Nanobody variants against a DUF3986 family protein

The nanobody covers a stretch of strands on a DUF3986 family protein from Bacillales, along with an adjoining loop and the edge of a helix. This surface mixes aromatic and aliphatic side chains with charged ones. All structures and binding effects described here come from computation, not measurement.

Target sequence: MSDYIVYSTHMKPSKIKGEFPDIFYEYIAVDSAIGFFYTLTNDRENAYIFDESQLEDARFIADCWRMKIKEV

Starting nanobody sequence: QVQLQESGGGLVQPGGSLRLSCAASGFTFENYIMSWVRQAPGEGREWVSFIDDDGSTIYYADSVKGRFTIARDNVKNTLYLLMDSLKSDDTAVYYCARDPDPLSHSRDNRYWGQGTQVTVSS

Residues are numbered sequentially along each chain, not by an antibody scheme. Every edit is in the binder, and each trial is compared with the working design, the best variant so far.

What happens with N31D in CDR1 and P100R and H105P in CDR3? The modelled interface improves greatly, and all three edits are carried forward. Binder Asn31 only grazes target Lys70, whereas Asp31 forms a salt bridge with it. Where Pro100 brushes target Tyr25, Arg100 lies against target Ile23 and Tyr25 and hydrogen bonds to both. Pro105 keeps the histidine's contact with target Arg44 and trades Glu45 for Tyr25. Charge pairing and closer packing probably both help, though no single edit can take the credit.

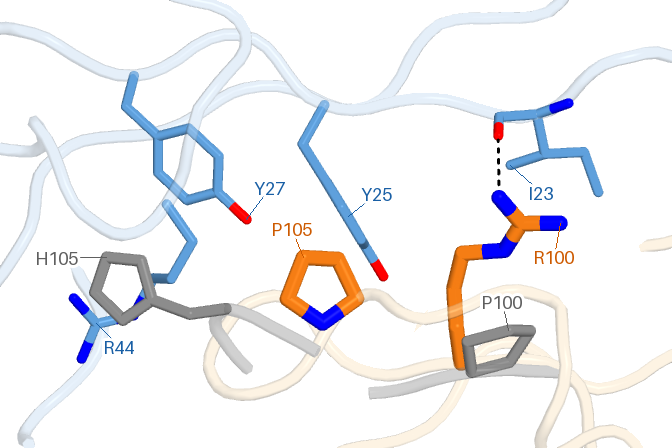
H105P and P100R near target Ile23, Tyr25 and Arg44, with the old binder laid onto the new pose, old side chains gray, new ones orange and target residues blue. In every panel, a dashed line is a polar contact in that particular model; only those that persist from model to model count as bonds in the text.

How do F50V and D52Q in CDR2 fare? They are predicted to stabilize the complex and join the working design. Binder Phe50 touches target Met11 and Ile23, while the smaller Val50, in a shifted pose, meets the target's nonpolar Met11, Phe20 and Pro21. Gln52 gives up the aspartate's salt bridge to target Lys68 and hydrogen bonds to the backbone of target Thr9. Binder Glu30 and Asp31 now engage that lysine, which may make up the loss.

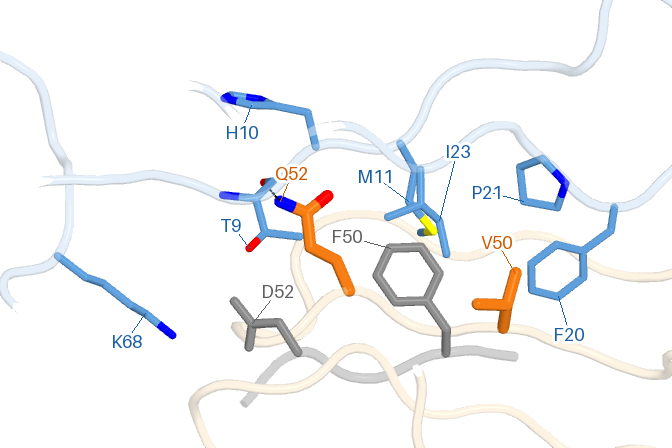
F50V and D52Q with target Thr9, Met11, Phe20, Pro21 and Lys68.

What do V50D and S56D, also in CDR2, do? They are predicted to be highly damaging and are dropped. Binder Asp50 stays beside target Met11 and Pro21 but loses Phe20, and framework Trp47 loses its hydrogen bond to the backbone of target Gly18. Binder position 56 has no lasting contact either way, so the likelier cause is a charge placed among nonpolar residues.

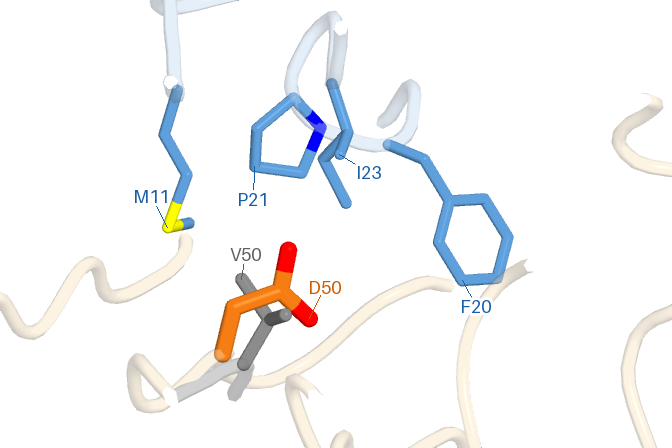
V50D among target Met11, Phe20, Pro21 and Ile23.

What if V50D comes with D99G and R100K in CDR3? This variant is far less likely to bind, by the model, and is set aside. Of the valine's target partners, Asp50 retains only Pro21. Gly99 loses the aspartate's faint contact with target Ile23 and Tyr25. Lys100 makes a backbone hydrogen bond to target Tyr25, which Arg100 only skims in the current pose, but this apparently does not compensate.

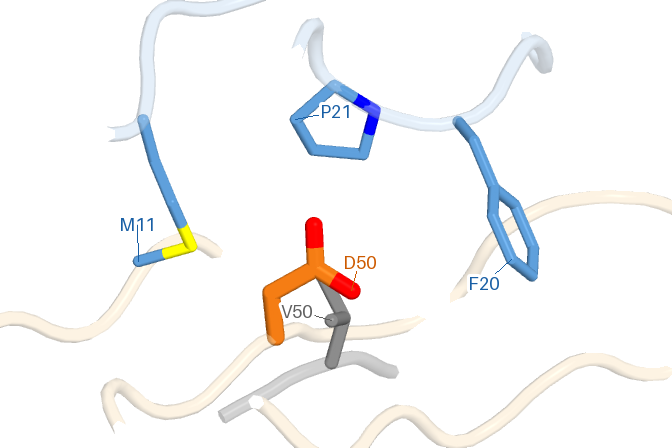
V50D beside target Met11, Phe20 and Pro21.

How does the binder respond to I33W and S35V in CDR1 with L103D in CDR3? It becomes a poorer predicted binder, so the working design stands. Trp33 adds target His10 to the isoleucine's contacts, and Val35 rests on target Phe20 and Pro21, where serine hardly reaches. Asp103 gains a salt bridge to target Arg44 but loses the leucine's contact with target Ile5. The pose shifts, breaking the links from binder Glu30 and Asp31 to target Lys68 and Lys70, which may outweigh the gains.

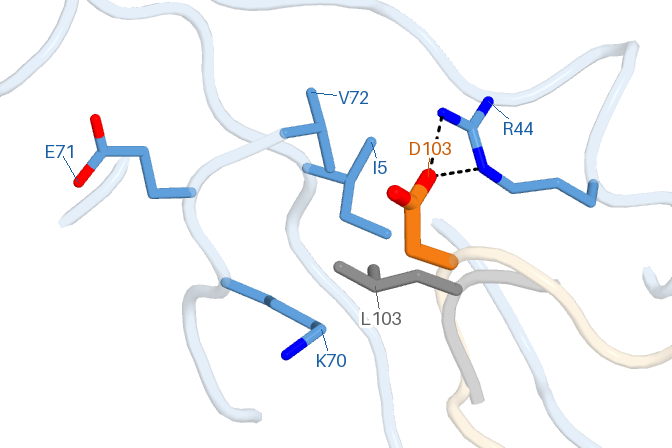
L103D with target Ile5, Arg44, Lys70 and Val72.

What follows from V50D with P102F and L103F in CDR3? The set is predicted to destabilize the complex severely and is not kept. In the working design, Pro102 sits against target Tyr7 and Tyr25, and Leu103 against target Ile5, Lys70 and Val72. Phenyl rings might crowd these sites, but the variant cannot be placed reliably, so no new contacts are available to explain the result.

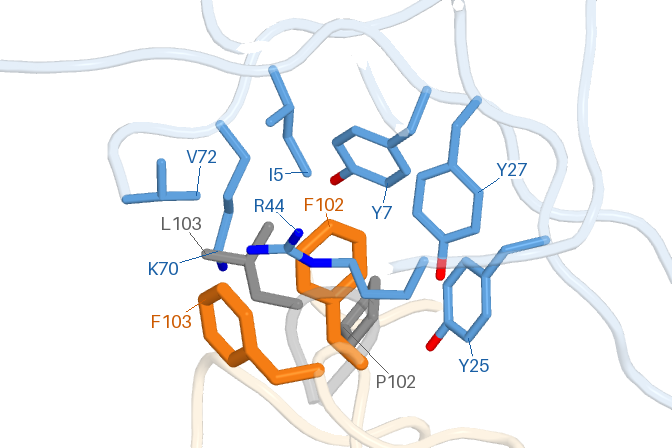
P102F and L103F with target Ile5, Tyr7, Tyr25, Tyr27 and Val72.

What about E30S in CDR1 paired with V50D? The modelled interface deteriorates sharply, and neither edit is retained. Ser30 keeps the glutamate's hydrogen bond to target Lys68, which uses the binder's backbone. Asp50 loses target Met11 and Phe20, which points again to the cost of taking a carboxylate out of water without giving it a partner.

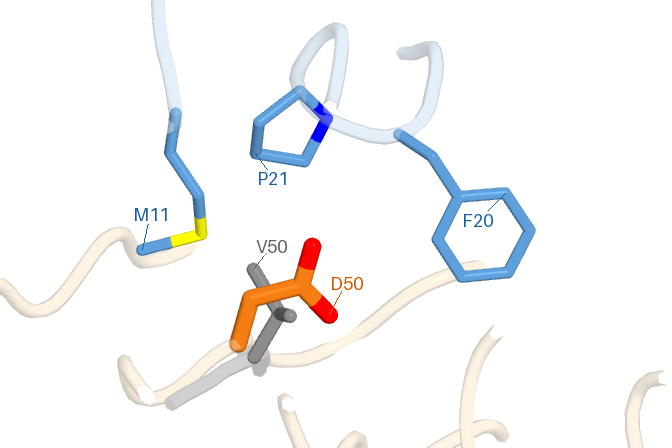
V50D next to target Met11, Phe20 and Pro21.

Where do D31E and I33T in CDR1 lead? The pair is predicted to be damaging and is left behind. The longer Glu31 keeps the salt bridge to target Lys70 but not the one to Lys68. Ile33 spans target Thr9, Met11 and Ile23, whereas the smaller, more polar Thr33 reaches only the last of these. Either loss could account for the decline.

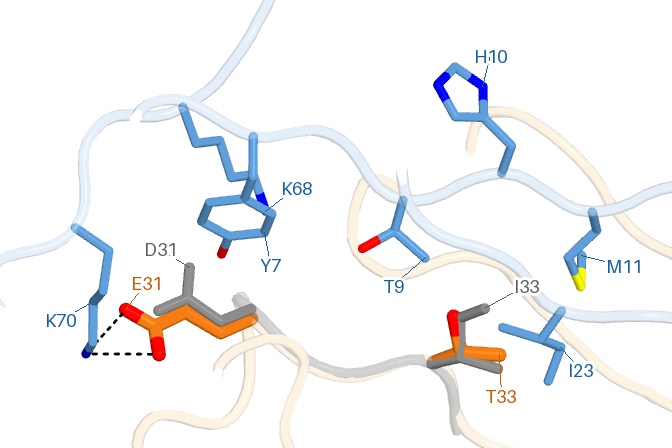
D31E and I33T with target Thr9, Met11, Ile23, Lys68 and Lys70.

How does V50D do alongside P105S in CDR3? The result is a much poorer predicted binder, and the working design is unchanged. Binder Pro105 leans on target Tyr25 and Arg44, while Ser105 merely brushes target Arg44 and Glu45. Asp50 again loses target Phe20. Serine may loosen the loop, but its effect cannot be separated from that of the aspartate.

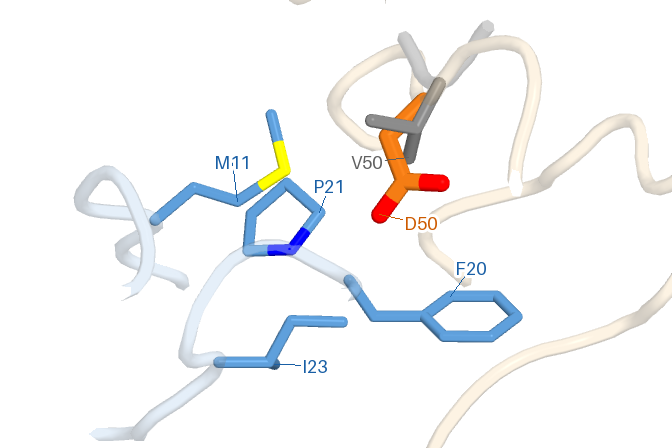
V50D with target Met11, Phe20, Pro21 and Ile23.

What comes of Q52D in CDR2 and D99P in CDR3? They are predicted to destabilize the complex strongly and are discarded. Asp52 swaps the glutamine's hydrogen bond to target Thr9 for a salt bridge to target Lys68. The pose shifts, and binder Glu30 and Asp31 lose that lysine. Pro99 lacks even the aspartate's light target contact and may constrain the loop unfavorably.

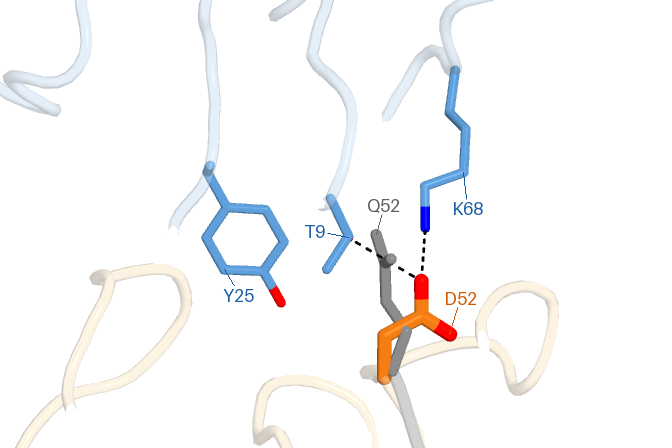
Q52D near target Thr9, Tyr25 and Lys68, with the old binder laid onto the new pose.

What is the effect of D53Q in CDR2 with D99T in CDR3? By the model, binding becomes far less likely, so neither is adopted. Neutral Gln53 loses the aspartate's salt bridge to target Lys68 and only grazes target Thr9, while Thr99 settles against target Ile23. Binder Glu30 and Asp31 also lose their bonds to target Lys68 and Lys70, respectively. This wider loss around the lysines may matter more than any single bridge.

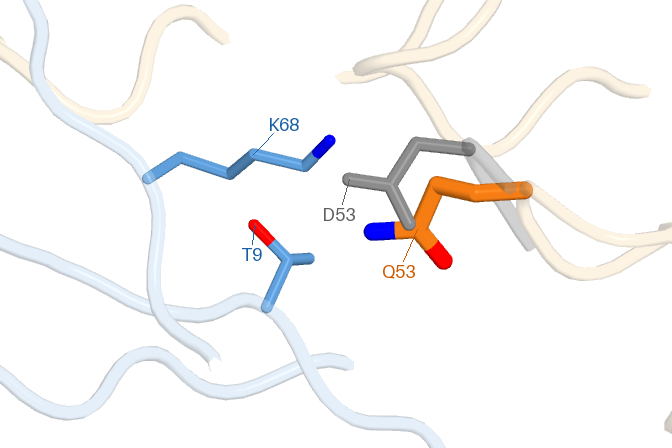
D53Q beside target Thr9 and Lys68.

How do D99I and R110I in CDR3 turn out? They are predicted to be advantageous, and both enter the working design. Where Asp99 skims target Ile23 and Tyr25, Ile99 lies against target Phe20, plausibly a good nonpolar match. Binder Asp53 also gains a hydrogen bond to target Thr9. Neither Arg110 nor Ile110 holds a steady contact with the target, so any contribution from that edit is probably indirect.

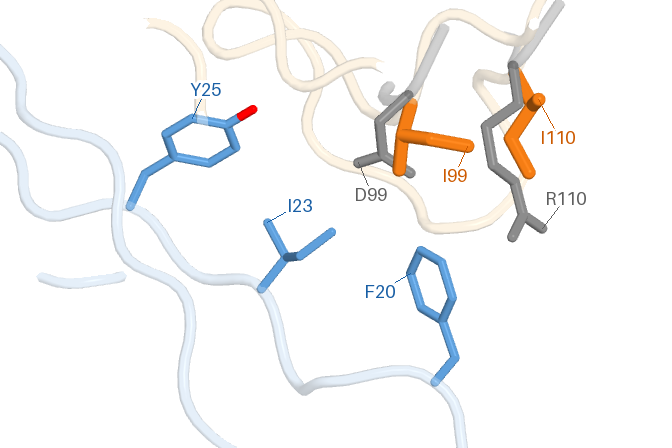
D99I and R110I with target Phe20, Ile23 and Tyr25.

What do I33V in CDR1 and L103E in CDR3 bring? They are predicted to be tolerated, with no clear gain, and the working design stays. Val33 loses target Thr9 but preserves the nonpolar contact with Met11 and Ile23. Glu103 gives up target Ile5 and Lys70 yet keeps Val72 and the backbone hydrogen bond to Arg44. A new hydrogen bond from binder Tyr32 to target Lys70 may help offset the losses.

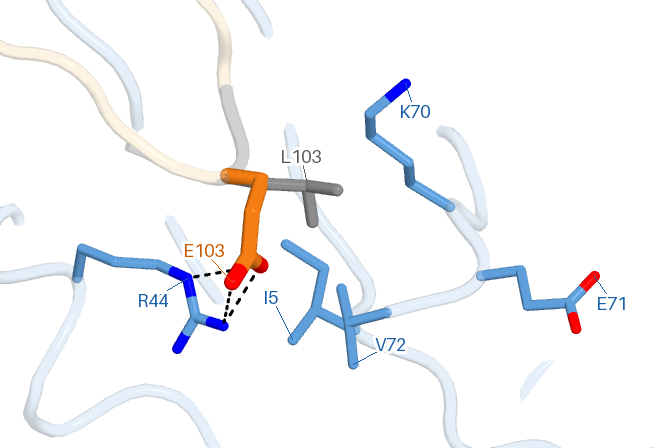
L103E near target Ile5, Arg44, Lys70 and Val72.

What happens when E30S in CDR1 accompanies D53F in CDR2? The modelled interface is about as good as before, and the edits are not carried forward. Ser30 now only brushes target Lys68, without the backbone hydrogen bond. Phe53 replaces the aspartate's polar bonds to target Thr9 and Lys68 with packing against both, suggesting that this salt bridge is replaceable.

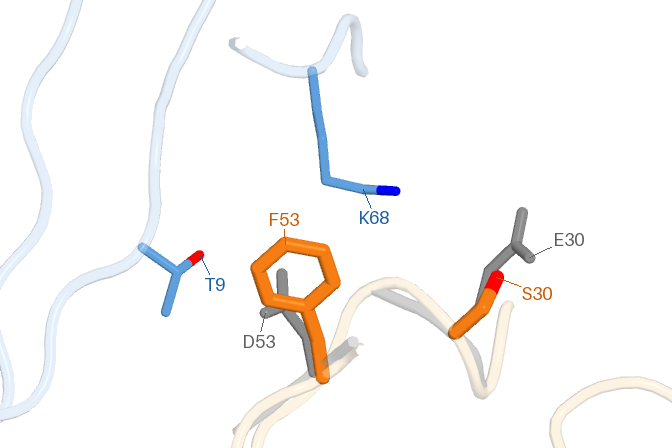
E30S and D53F with target Thr9 and Lys68.

How does V50D fare with P102V in CDR3? The combination is predicted to be very damaging and is rejected. Binder Pro102 nestles against target Tyr7, Tyr25 and Lys70, with a backbone hydrogen bond to target Tyr27. The variant has no dependable modelled position, leaving its contacts unknown, and Asp50 alone might explain the drop.

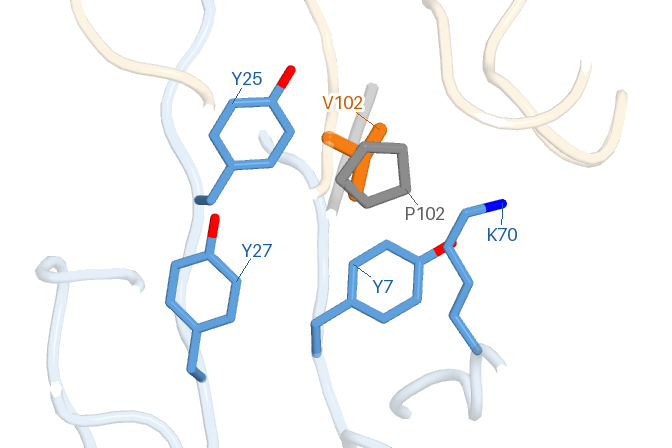
P102V among target Tyr7, Tyr25, Tyr27 and Lys70.

What do D53G in CDR2 and P102G in CDR3 do? They give a far poorer predicted binder and are not kept. Glycine removes the side chain that meets target Thr9 and Lys68 and the ring that meets the target's tyrosines. It also makes both loops more flexible, but without a reliable pose these explanations remain guesses.

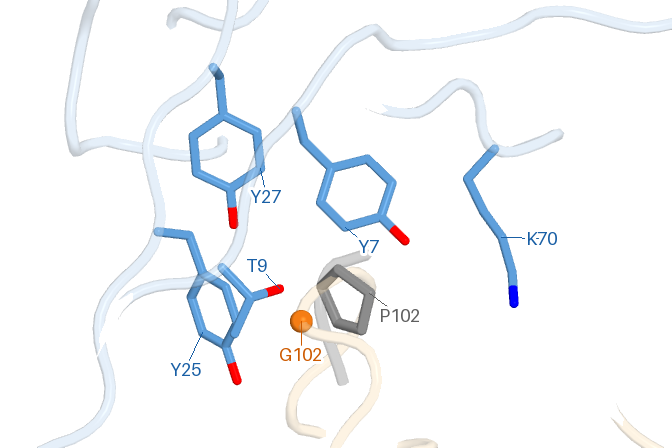
P102G with target Tyr7, Tyr25, Tyr27 and Lys70.

The best design overall carries N31D, F50V, D52Q, D99I, P100R, H105P and R110I. It is a far better predicted binder than the start, and its interface is modelled with confidence.

Its sequence: QVQLQESGGGLVQPGGSLRLSCAASGFTFEDYIMSWVRQAPGEGREWVSVIQDDGSTIYYADSVKGRFTIARDNVKNTLYLLMDSLKSDDTAVYYCARIRDPLSPSRDNIYWGQGTQVTVSS

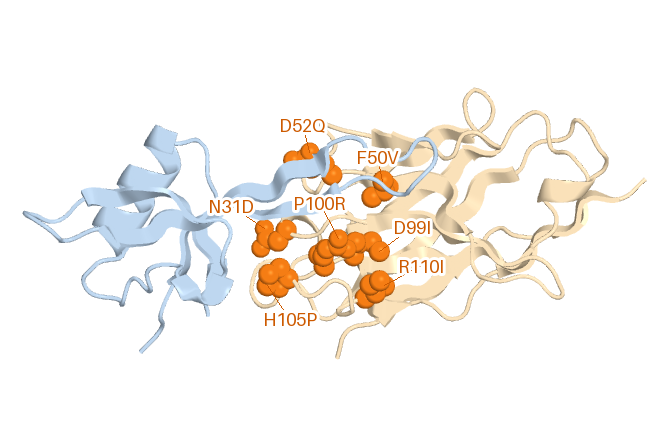
The whole final complex, with the target pale blue, the binder pale orange and side chains that differ from the start as orange spheres.

For this target, the predictions favor nonpolar cover over its Met11, Phe20, Pro21 and Ile23, supplied by binder Val50, Ile99, Trp47, Tyr59 and isoleucine or valine at position 33. Beside that patch, they favor binder Asp31 pairing with target Lys68 and Lys70, and Gln52 bonding to the backbone of target Thr9. In CDR3, Arg100, Pro102 and Pro105 gather around target Tyr25. Binder position 53 appears to accept aspartate or phenylalanine, and position 103 leucine or glutamate.

The clearest thing to avoid is aspartate at binder position 50, since every variant carrying it is a much poorer predicted binder. The predictions also discourage replacing Pro102, putting tryptophan or threonine at position 33, and loosening Asp31's hold on the target's lysines, though these lessons are less certain because the edits always come in combination.